This site on a rubredoxin from Magnetococcus poses a mixed chemical problem. Its loops and short stretches of helix and strand place acidic side chains beside hydrophobic ones and exposed backbone, so an antibody Fv must cover nonpolar surface while supplying partners for the polar groups it buries. All structures here are computed, and every statement about binding rests on calculation rather than experiment.

Target sequence: MGVWCCMSCEYEYDEEVGSTATGIVAGTDFDTLPKDWRCPVCGLSKEHFQSEDMLRGESPIELADADDEEIEF

Starting Fv: VH: EVQLVESGGGLVQPGGSLRLSCAASGFTIGKSGMHWVRQAPGKGLEWVARILSLDDIIRYADSVKGRFTISADTSKNTAYLQMNSLRAEDTAVYYCAKALFVERRISGFVWGQGTLVTVSS VL: DIQMTQSPSSLSASVGDRVTITCRASQDISIFGINFLAWYQQKPGKAPKLLIYWASNLESGVPSRFSGSGSGTDFTLTISSLQPEDFATYYCQQQLHLSTTFGQGTKVEIK

Predicted complex (target, then binder):
Amino acid sequence: MGVWCCMSCEYEYDEEVGSTATGIVAGTDFDTLPKDWRCPVCGLSKEHFQSEDMLRGESPIELADADDEEIEF
Amino acid sequence: EVQLVESGGGLVQPGGSLRLSCAASGFTIGKSGMHWVRQAPGKGLEWVARILSLDDIIRYADSVKGRFTISADTSKNTAYLQMNSLRAEDTAVYYCAKALFVERRISGFVWGQGTLVTVSS
Amino acid sequence: DIQMTQSPSSLSASVGDRVTITCRASQDISIFGINFLAWYQQKPGKAPKLLIYWASNLESGVPSRFSGSGSGTDFTLTISSLQPEDFATYYCQQQLHLSTTFGQGTKVEIK
């Protein structure tokens, strides 16, 4: 279970929480959302979403890890 | 015309509390992230918190986690920042900001005028 | 968090000068070909004003003497011919997902 972030707006889909705005129950994996599911804020498709884990340090983009890494800069 | 009006700043002792308000007009909050950004006297801009009222998506800066709470009341079109356990280093002008979008992609902020919070004995 | 470092911290210039301010991100801030980098102007006692979004796009109503360039981690704001109203502090901002951070600012002063 994780968080999936829209890459054009501020919306975040949390698999543990689901989405009241789009009628998705808690515990629904992002990959299992309907193909036509869209960000409730910007309307973009699932392909514009990226996992938080990827954004934090597994991407070629090399995003910083979580808040407690100040020493490791 | 988009307008953001902050209020609730003032002088408070260390360990005290204040609640800031950001009244929005010209748009409906909910799909726009509402942000607080602060600026200590003579210093740069520091992001504090964001709320996206659609699905209540909230994030905080590490410097304020556990002490500050961001919230929104969509019926009043207003965002809030509850600041507890205030410290001298929290002294700043607090700006409310709204995310802007071009072609559905985030492009920057529009800002309110700011409200001054002074934490001193 | 992504650190944003501006250079210089301050500069003195005359009306008519070309001014260049740089901003470096500690990590690549581009996604799908868009650099999530904004530039702001702030005058004393005022809120910041958006100048440039997505590194190079001029916000509506901003004079064309302002321009932005760069990609990935290295970005530049240029004022082609400095005017009296341009003496201010300038900030870069990254808005890549999860959080946003600002550069420490560059103060542009009259020589």
């Amino acid at each position: 279970m994780g968080v999936w972030c829209c890459m054009s707006c501020e919306y975040e889909y949390d698999e543990e929480v689901g989405s009241t705005a789009t009628g998705i129950v808690a515990g629904t994996d992002f990959d299992t959302l309907p193909k036509d599911w869209r960000c409730p804020v910007c309307g973009l498709s699932k392909e514009h979403f990226q996992s938080e884990d990827m954004l934090r340090g597994e991407s070629p983009i090399e995003l910083a890890d979580a808040d407690d890494e100040e020493i490791e800069f | 015309e988009v307008q953001l009006v902050e209020s609730g700043g003032g002088l408070v002792q260390p360990g005290g509390s204040l609640r800031l308000s950001c009244a929005a007009s010209g748009f409906t909050i909910g799909k726009s992230g509402m942000h607080w950004v602060r600026q200590a006297p003579g210093k740069g801009l520091e992001w504090v918190a964001r709320i996206l009222s659609l699905d209540d998506i909230i994030r905080y800066a590490d410097s304020v986690k556990g002490r500050f709470t961001i919230s929104a009341d969509t019926s009043k079109n207003t965002a809030y920042l509850q600041m507890n356990s205030l410290r001298a280093e929290d002294t700043a002008v607090y700006y409310c900001a709204k995310a802007l979008f071009v072609e559905r992609r985030i492009s920057g902020f529009v800002w309110g005028q700011g409200t001054l919070v002074t934490v001193s004995s | 968090d992504i650190q944003m470092t501006q250079s210089p911290s301050s500069l003195s210039a005359s009306v008519g000068d070309r001014v260049t301010i740089t901003c470096r991100a500690s990590q690549d801030i581009s996604i799908f070909g868009i650099n999530f980098l904004a530039w702001y102007q702030q005058k004393p006692g005022k809120a910041p004003k958006l100048l440039i979004y997505w590194a190079s796009n001029l916000e509506s109503g901003v004079p064309s003497r302002f321009s932005g360039s760069g990609s990935g981690t290295d970005f530049t704001l240029t004022i082609s011919s400095l005017q009296p109203e341009d003496f201010a502090t300038y900030y870069c901002q990254q808005q890549l997902h999860l959080s946003t951070t600002f550069g420490q600012g560059t103060k542009v002063e009259i020589k």

The prefixes H: and L: mark the binder's heavy and light chains, each numbered sequentially; unprefixed residues belong to the target. Each design is compared with the parent, the best design up to that point.

## Design 1: H:54 and H:59

H:leucine 54 to tyrosine and H:arginine 59 to tryptophan both alter CDR-H2. The leucine rests against Ala21 and Pro40, and the arginine forms salt bridges with Glu12 and Glu52. The design scores far below the parent and yields no reliable bound structure. Crowding by the rings or loss of charge pairing could be responsible.

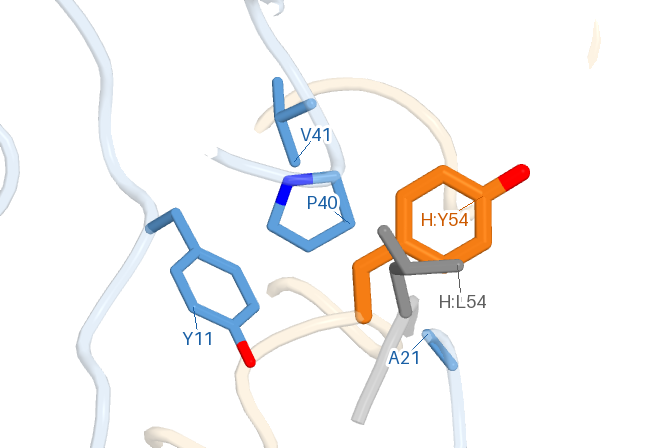
H:leucine 54 to tyrosine is overlaid on the parent's pose near Tyr11, Ala21, Pro40 and Val41, with the old side chain gray, the new one orange and target residues blue. Only one of the repeated predictions is pictured each time, with dashes for its possible hydrogen bonds; the description keeps to bonds found in a majority of the models.

## Design 2: H:33 and H:50

H:glycine 33 to asparagine, in CDR-H1, accompanies H:arginine 50 to lysine, in CDR-H2. The glycine backbone hydrogen-bonds to Glu10, while the arginine touches Glu10 and pairs with Glu12. These replacements are expected to hurt. H:Lys50 keeps the salt bridge, but H:Asn33 touches Glu10 without the hydrogen bond, and H:Lys31 loses Pro40 and Val41. The added side chain may displace CDR-H1.

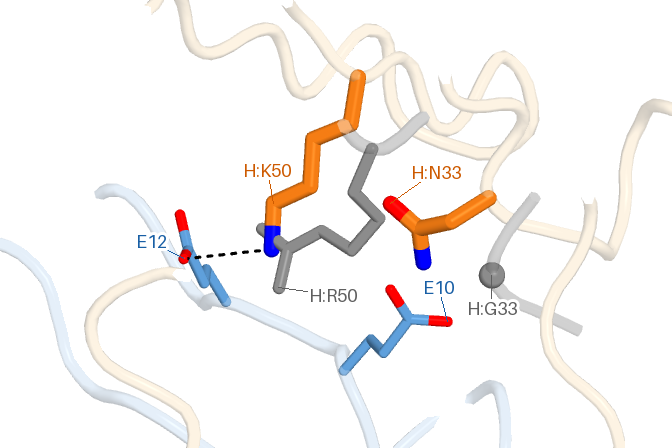
H:arginine 50 to lysine and H:glycine 33 to asparagine are shown with Glu10 and Glu12.

## Design 3: H:57 and L:32

The replacements are H:isoleucine 57 to aspartate and L:phenylalanine 32 to tyrosine. The isoleucine, in CDR-H2, lies against Tyr11 and Glu12; the phenylalanine, in CDR-L1, meets Met7. The result scores far below the parent, with no dependable placement on the target. A carboxylate beside Glu12 is plausibly repulsive, although the added hydroxyl may also contribute.

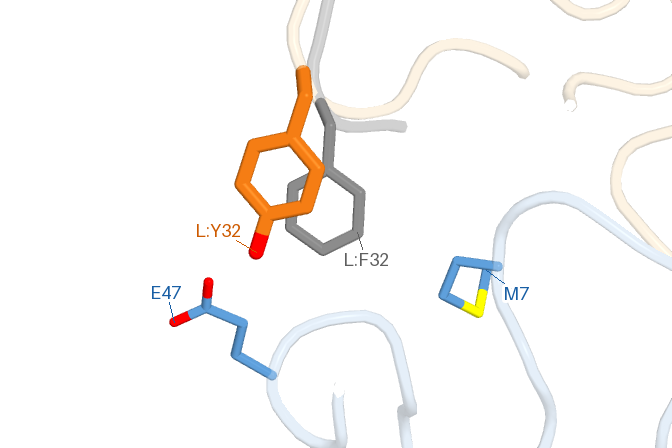
L:phenylalanine 32 to tyrosine is overlaid on the parent's pose beside Met7 and Glu47.

## Design 4: H:35 and L:36

H:histidine 35 to glycine is combined with L:phenylalanine 36 to valine. The histidine, in CDR-H1, hydrogen-bonds to Glu10, whereas the phenylalanine, in CDR-L1, only grazes Met7. The pair is expected to hurt greatly, and the modelled complex is uncertain. Removing both rings probably leaves gaps and deprives Glu10 of a partner.

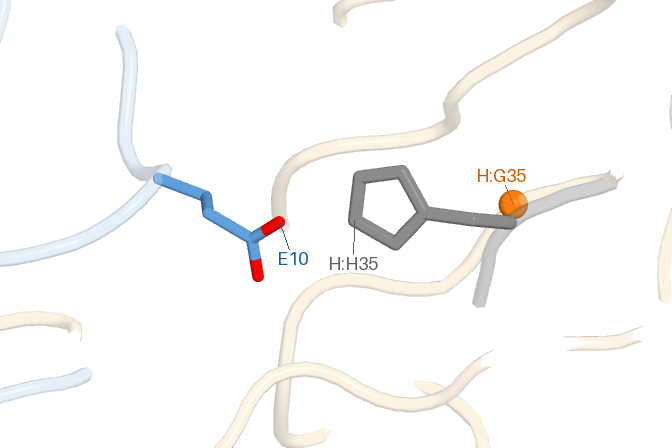
H:histidine 35 to glycine is overlaid on the parent's pose next to Glu10.

## Design 5: H:99 and L:36

H:alanine 99 to asparagine, in CDR-H3, joins L:phenylalanine 36 to arginine. The old residues only brush Glu10 and Met7, respectively. This design scores above the parent and takes its place. H:Asn99 hydrogen-bonds to Glu10 and L:Arg36 to the Met7 backbone, though H:Lys31 loses Val41. Turning marginal contacts into hydrogen bonds is the likely benefit, but neither replacement can be credited alone.

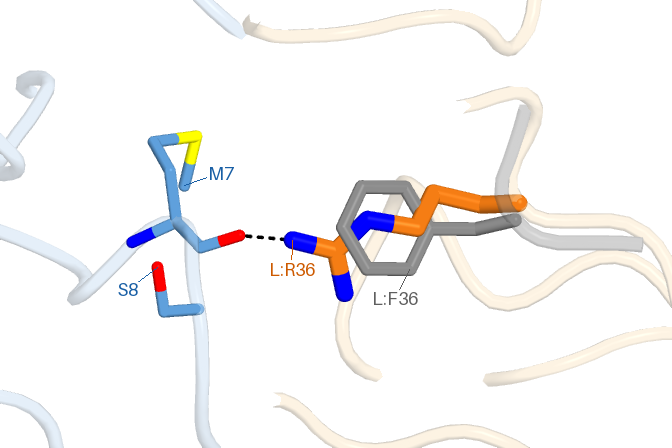
L:phenylalanine 36 to arginine is shown with Met7 and Ser8.

## Design 6: H:54 and L:97

Here H:leucine 54 to serine comes with L:histidine 97 to leucine. In the parent, the leucine covers Tyr11, Ala21 and Pro40, and the histidine, in CDR-L3, touches Leu55. The design scores far below that parent. L:Leu97 reaches both Met7 and Leu55, but H:Ser54 makes no lasting contact, H:Leu52 loses Val41, and H:Asp55 loses Ser19. Serine seems too small and polar to hold CDR-H2 against this patch.

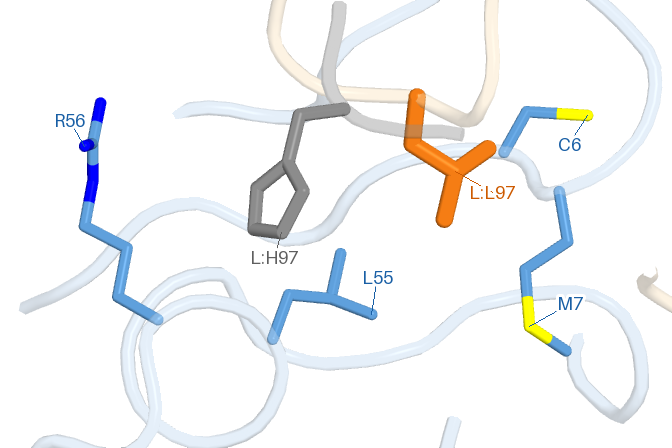
L:histidine 97 to leucine is shown among Cys6, Met7, Leu55 and Arg56.

## Design 7: H:54 and L:36

H:leucine 54 to tyrosine returns, now with L:arginine 36 to glutamine. The leucine contacts Tyr11, Ala21 and Pro40, and the arginine bonds to the Met7 backbone. Together the replacements are expected to hurt severely, and no credible complex emerges. The resemblance to design 1 suggests that tyrosine fits poorly, though the shorter, neutral glutamine may also miss Met7.

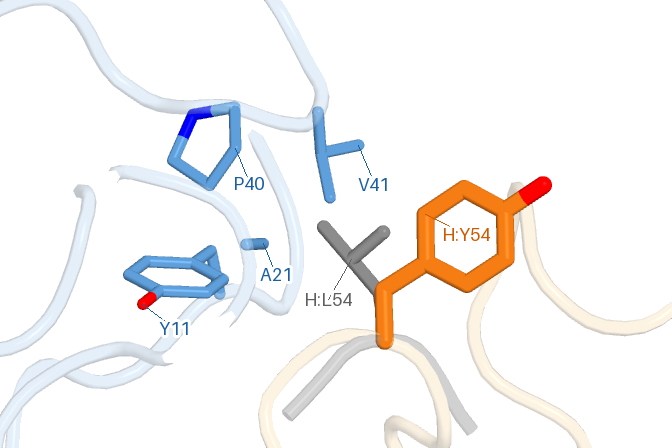
H:leucine 54 to tyrosine is overlaid on the parent's pose near Tyr11, Ala21, Pro40 and Val41.

## Design 8: H:55 and L:32

This design carries H:aspartate 55 to asparagine and L:phenylalanine 32 to methionine. The aspartate, in CDR-H2, hydrogen-bonds to Tyr11, Ser19 and the backbone of Thr20 and Ala21; the phenylalanine touches Met7 and His48. It scores far below the parent. L:Met32 preserves both contacts, but H:Asn55 merely skims Tyr11 and Glu12, and neighbouring residues lose packing. This cluster of donors probably needs a carboxylate, since an amide swaps one accepting oxygen for another donor.

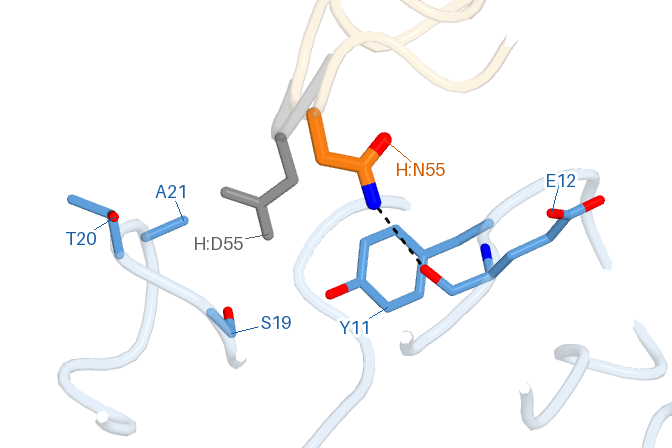
H:aspartate 55 to asparagine is shown with Tyr11, Glu12, Ser19, Thr20 and Ala21.

## Design 9: H:31 and H:50

H:lysine 31 to isoleucine, in CDR-H1, is paired with H:arginine 50 to asparagine. The lysine bonds to the Pro40 backbone, and the arginine meets Glu10 and Glu12. The combination is expected to hurt substantially, with no trustworthy binding arrangement. Isoleucine cannot donate a side-chain hydrogen bond and asparagine cannot form a salt bridge; either loss could matter.

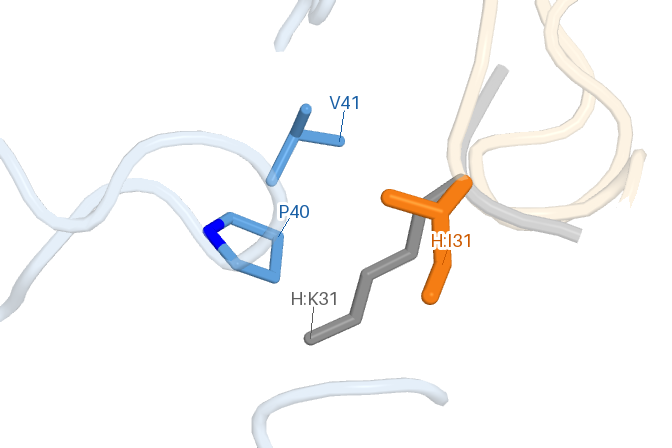
H:lysine 31 to isoleucine is overlaid on the parent's pose beside Pro40 and Val41.

## Design 10: H:105 and L:97

H:arginine 105 to threonine, in CDR-H3, accompanies L:histidine 97 to leucine. The old side chains touch Ser8 and Leu55, respectively. The design scores above the parent, and both replacements carry forward. H:Thr105 retains Ser8, L:Leu97 spans Met7 and Leu55, H:Lys31 regains Val41, and H:Arg104 reaches Leu44. Added hydrophobic contact may explain the gain, although the threonine may share in it. The result also points to serine as the main liability in design 6.

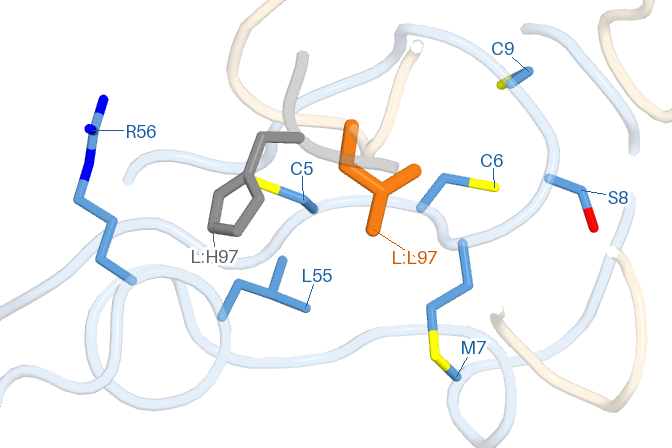
L:histidine 97 to leucine is shown with nearby target residues including Met7, Ser8, Leu55 and Arg56.

## Design 11: H:55 and L:31

The replacements are H:aspartate 55 to glutamate and L:isoleucine 31 to valine. The aspartate bonds to Tyr11 and the Ser19 to Ala21 loop, while the isoleucine, in CDR-L1, contacts Met7. The design scores about level with the parent, which is retained. H:Glu55 reproduces the hydrogen bonds and L:Val31 still meets Met7, though H:Leu52 loses Val41 and H:Leu54 loses Ala21. Set against design 8, this suggests that the carboxylate matters more than side-chain length.

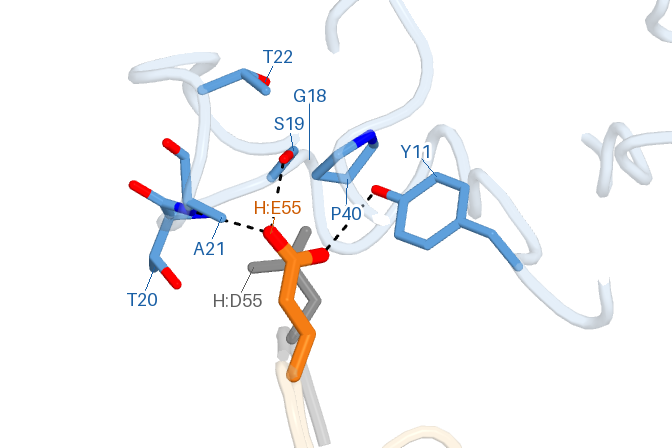
H:aspartate 55 to glutamate is shown with surrounding residues including Tyr11, Ser19, Thr20 and Ala21.

## Design 12: H:31 and H:57

H:lysine 31 to tyrosine is made alongside H:isoleucine 57 to serine. The lysine engages the Pro40 backbone and Val41, and the isoleucine lies against Tyr11 and Glu12. A large drop follows: the design scores far below the parent. H:Tyr31 keeps only Val41, H:Ser57 hardly reaches Glu12, and H:Asp55 loses its bond to Thr20. Reduced packing at H:57 may loosen CDR-H2, compounding the lost Pro40 bond.

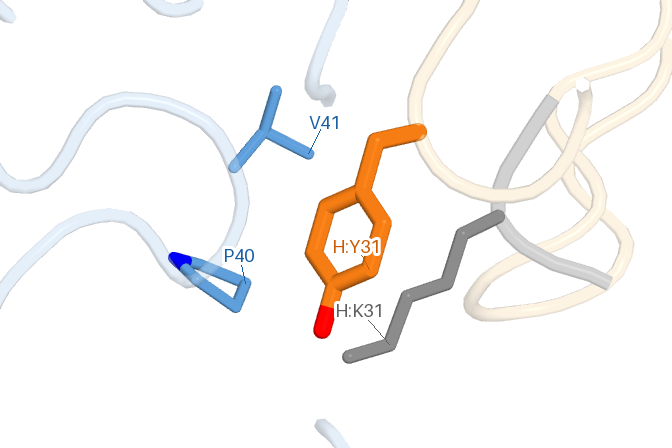
H:lysine 31 to tyrosine is shown with Pro40 and Val41.

## Design 13: H:34 and H:57

H:methionine 34 to isoleucine, in CDR-H1, is combined with H:isoleucine 57 to serine. The methionine has no stable target contact; the isoleucine touches Tyr11 and Glu12. The pair is expected to hurt. H:Ile34 also stays clear of the target, and H:Ser57 again gives up Tyr11. Lost packing is the likeliest cause, though an internal effect of H:Ile34 remains possible. The steeper fall in design 12 hints at an additional cost from H:Tyr31.

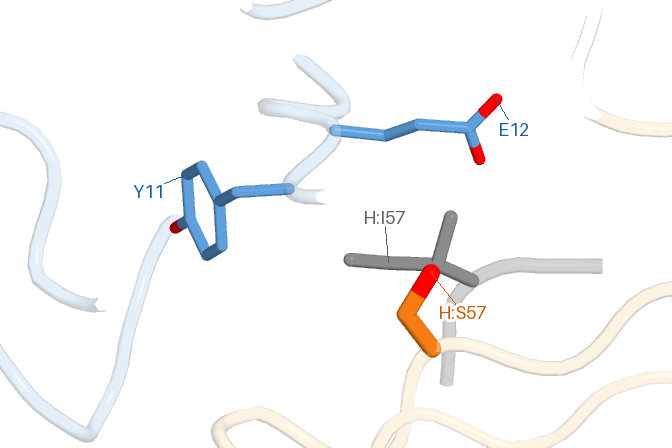
H:isoleucine 57 to serine is shown with Tyr11 and Glu12.

## Design 14: L:98 and L:100

L:leucine 98 to histidine and L:threonine 100 to arginine both alter CDR-L3. The leucine contacts Cys5, Glu52 and Arg56, while the threonine makes no persistent contact. These replacements are expected to help, and the design becomes the parent. L:Arg100 forms a salt bridge with Glu10, which loses its hydrogen bond to H:Asn99, and H:Arg104 gains bonds to Ser8 and the Cys42 backbone. Because L:His98 makes only glancing contacts, the new charge pair is the more plausible source of the gain, though it is not tested alone.

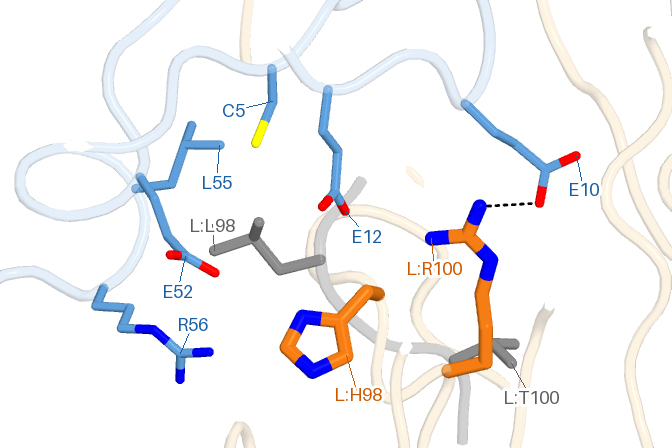
L:leucine 98 to histidine and L:threonine 100 to arginine are shown with Cys5, Glu10, Glu12, Glu52, Leu55 and Arg56.

## Design 15: H:33 and H:35

H:glycine 33 to valine joins H:histidine 35 to phenylalanine. Both old residues hydrogen-bond to Glu10, the glycine through its backbone. The design scores far below the parent. H:Val33 keeps the backbone bond and H:Asn99 regains its own, but H:Phe35 has no steady contact, and packing against Val41 and Ala21 is reduced. Replacing a donor with a nonpolar ring while adding bulk nearby probably disturbs the fit around Glu10.

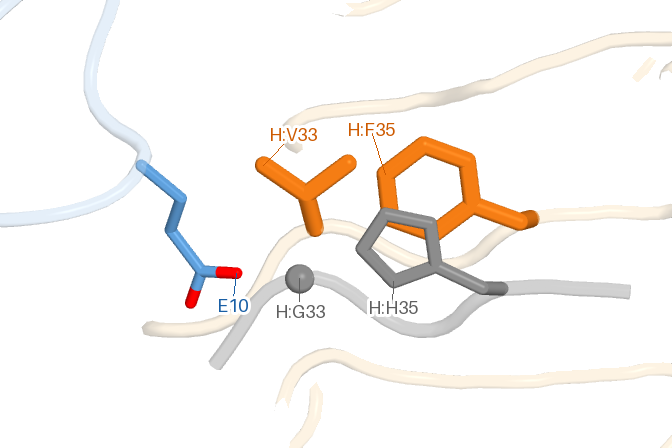
H:glycine 33 to valine and H:histidine 35 to phenylalanine are shown with Glu10.

## What the predictions favor

Design 14 is the best overall and scores far above the start, with a confidently modelled interface. It retains H:Asn99, H:Thr105, L:Arg36, L:Leu97, L:His98 and L:Arg100.

Final Fv: VH: EVQLVESGGGLVQPGGSLRLSCAASGFTIGKSGMHWVRQAPGKGLEWVARILSLDDIIRYADSVKGRFTISADTSKNTAYLQMNSLRAEDTAVYYCAKNLFVERTISGFVWGQGTLVTVSS VL: DIQMTQSPSSLSASVGDRVTITCRASQDISIFGINRLAWYQQKPGKAPKLLIYWASNLESGVPSRFSGSGSGTDFTLTISSLQPEDFATYYCQQQLLHSRTFGQGTKVEIK

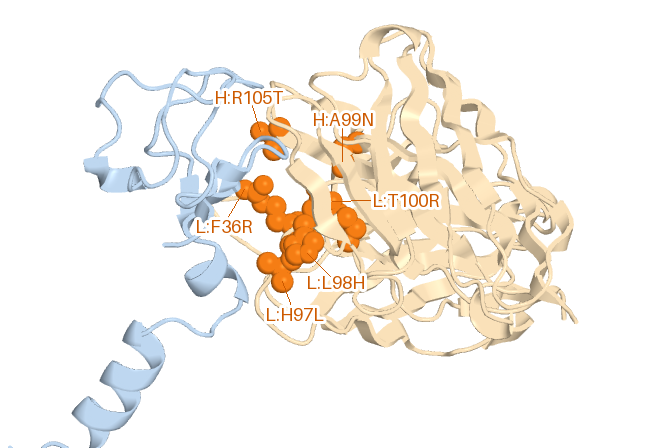
The final complex is shown with the target pale blue, the binder pale orange and side chains that differ from the start as orange spheres.

Since the replacements come in pairs, preferences at single positions are inferences. The predictions favor donors and positive charge at the target's glutamates: H:His35, the H:Gly33 backbone and L:Arg100 for Glu10, H:Arg50 for Glu12, and H:Arg59 for Glu12 and Glu52. Tyr11 and the Ser19 to Ala21 loop instead call for a carboxylate at H:55, either aspartate or glutamate.

Medium-sized aliphatic side chains at H:52, H:54 and H:57 suit the surface of Tyr11, Ala21, Pro40 and Val41. Met7 and Leu55 are served by hydrophobic residues at L:31, L:32, L:96 and L:97, with L:Arg36 bonding to the Met7 backbone and CDR-H3 bonding to Ser8 and Cys42.

The predictions argue against serine or tyrosine at H:54, a neutral amide at H:55, and small polar or acidic residues at H:57. They also disfavor adding bulk at H:33, removing the donor at H:35, and exchanging H:Lys31 for isoleucine or tyrosine.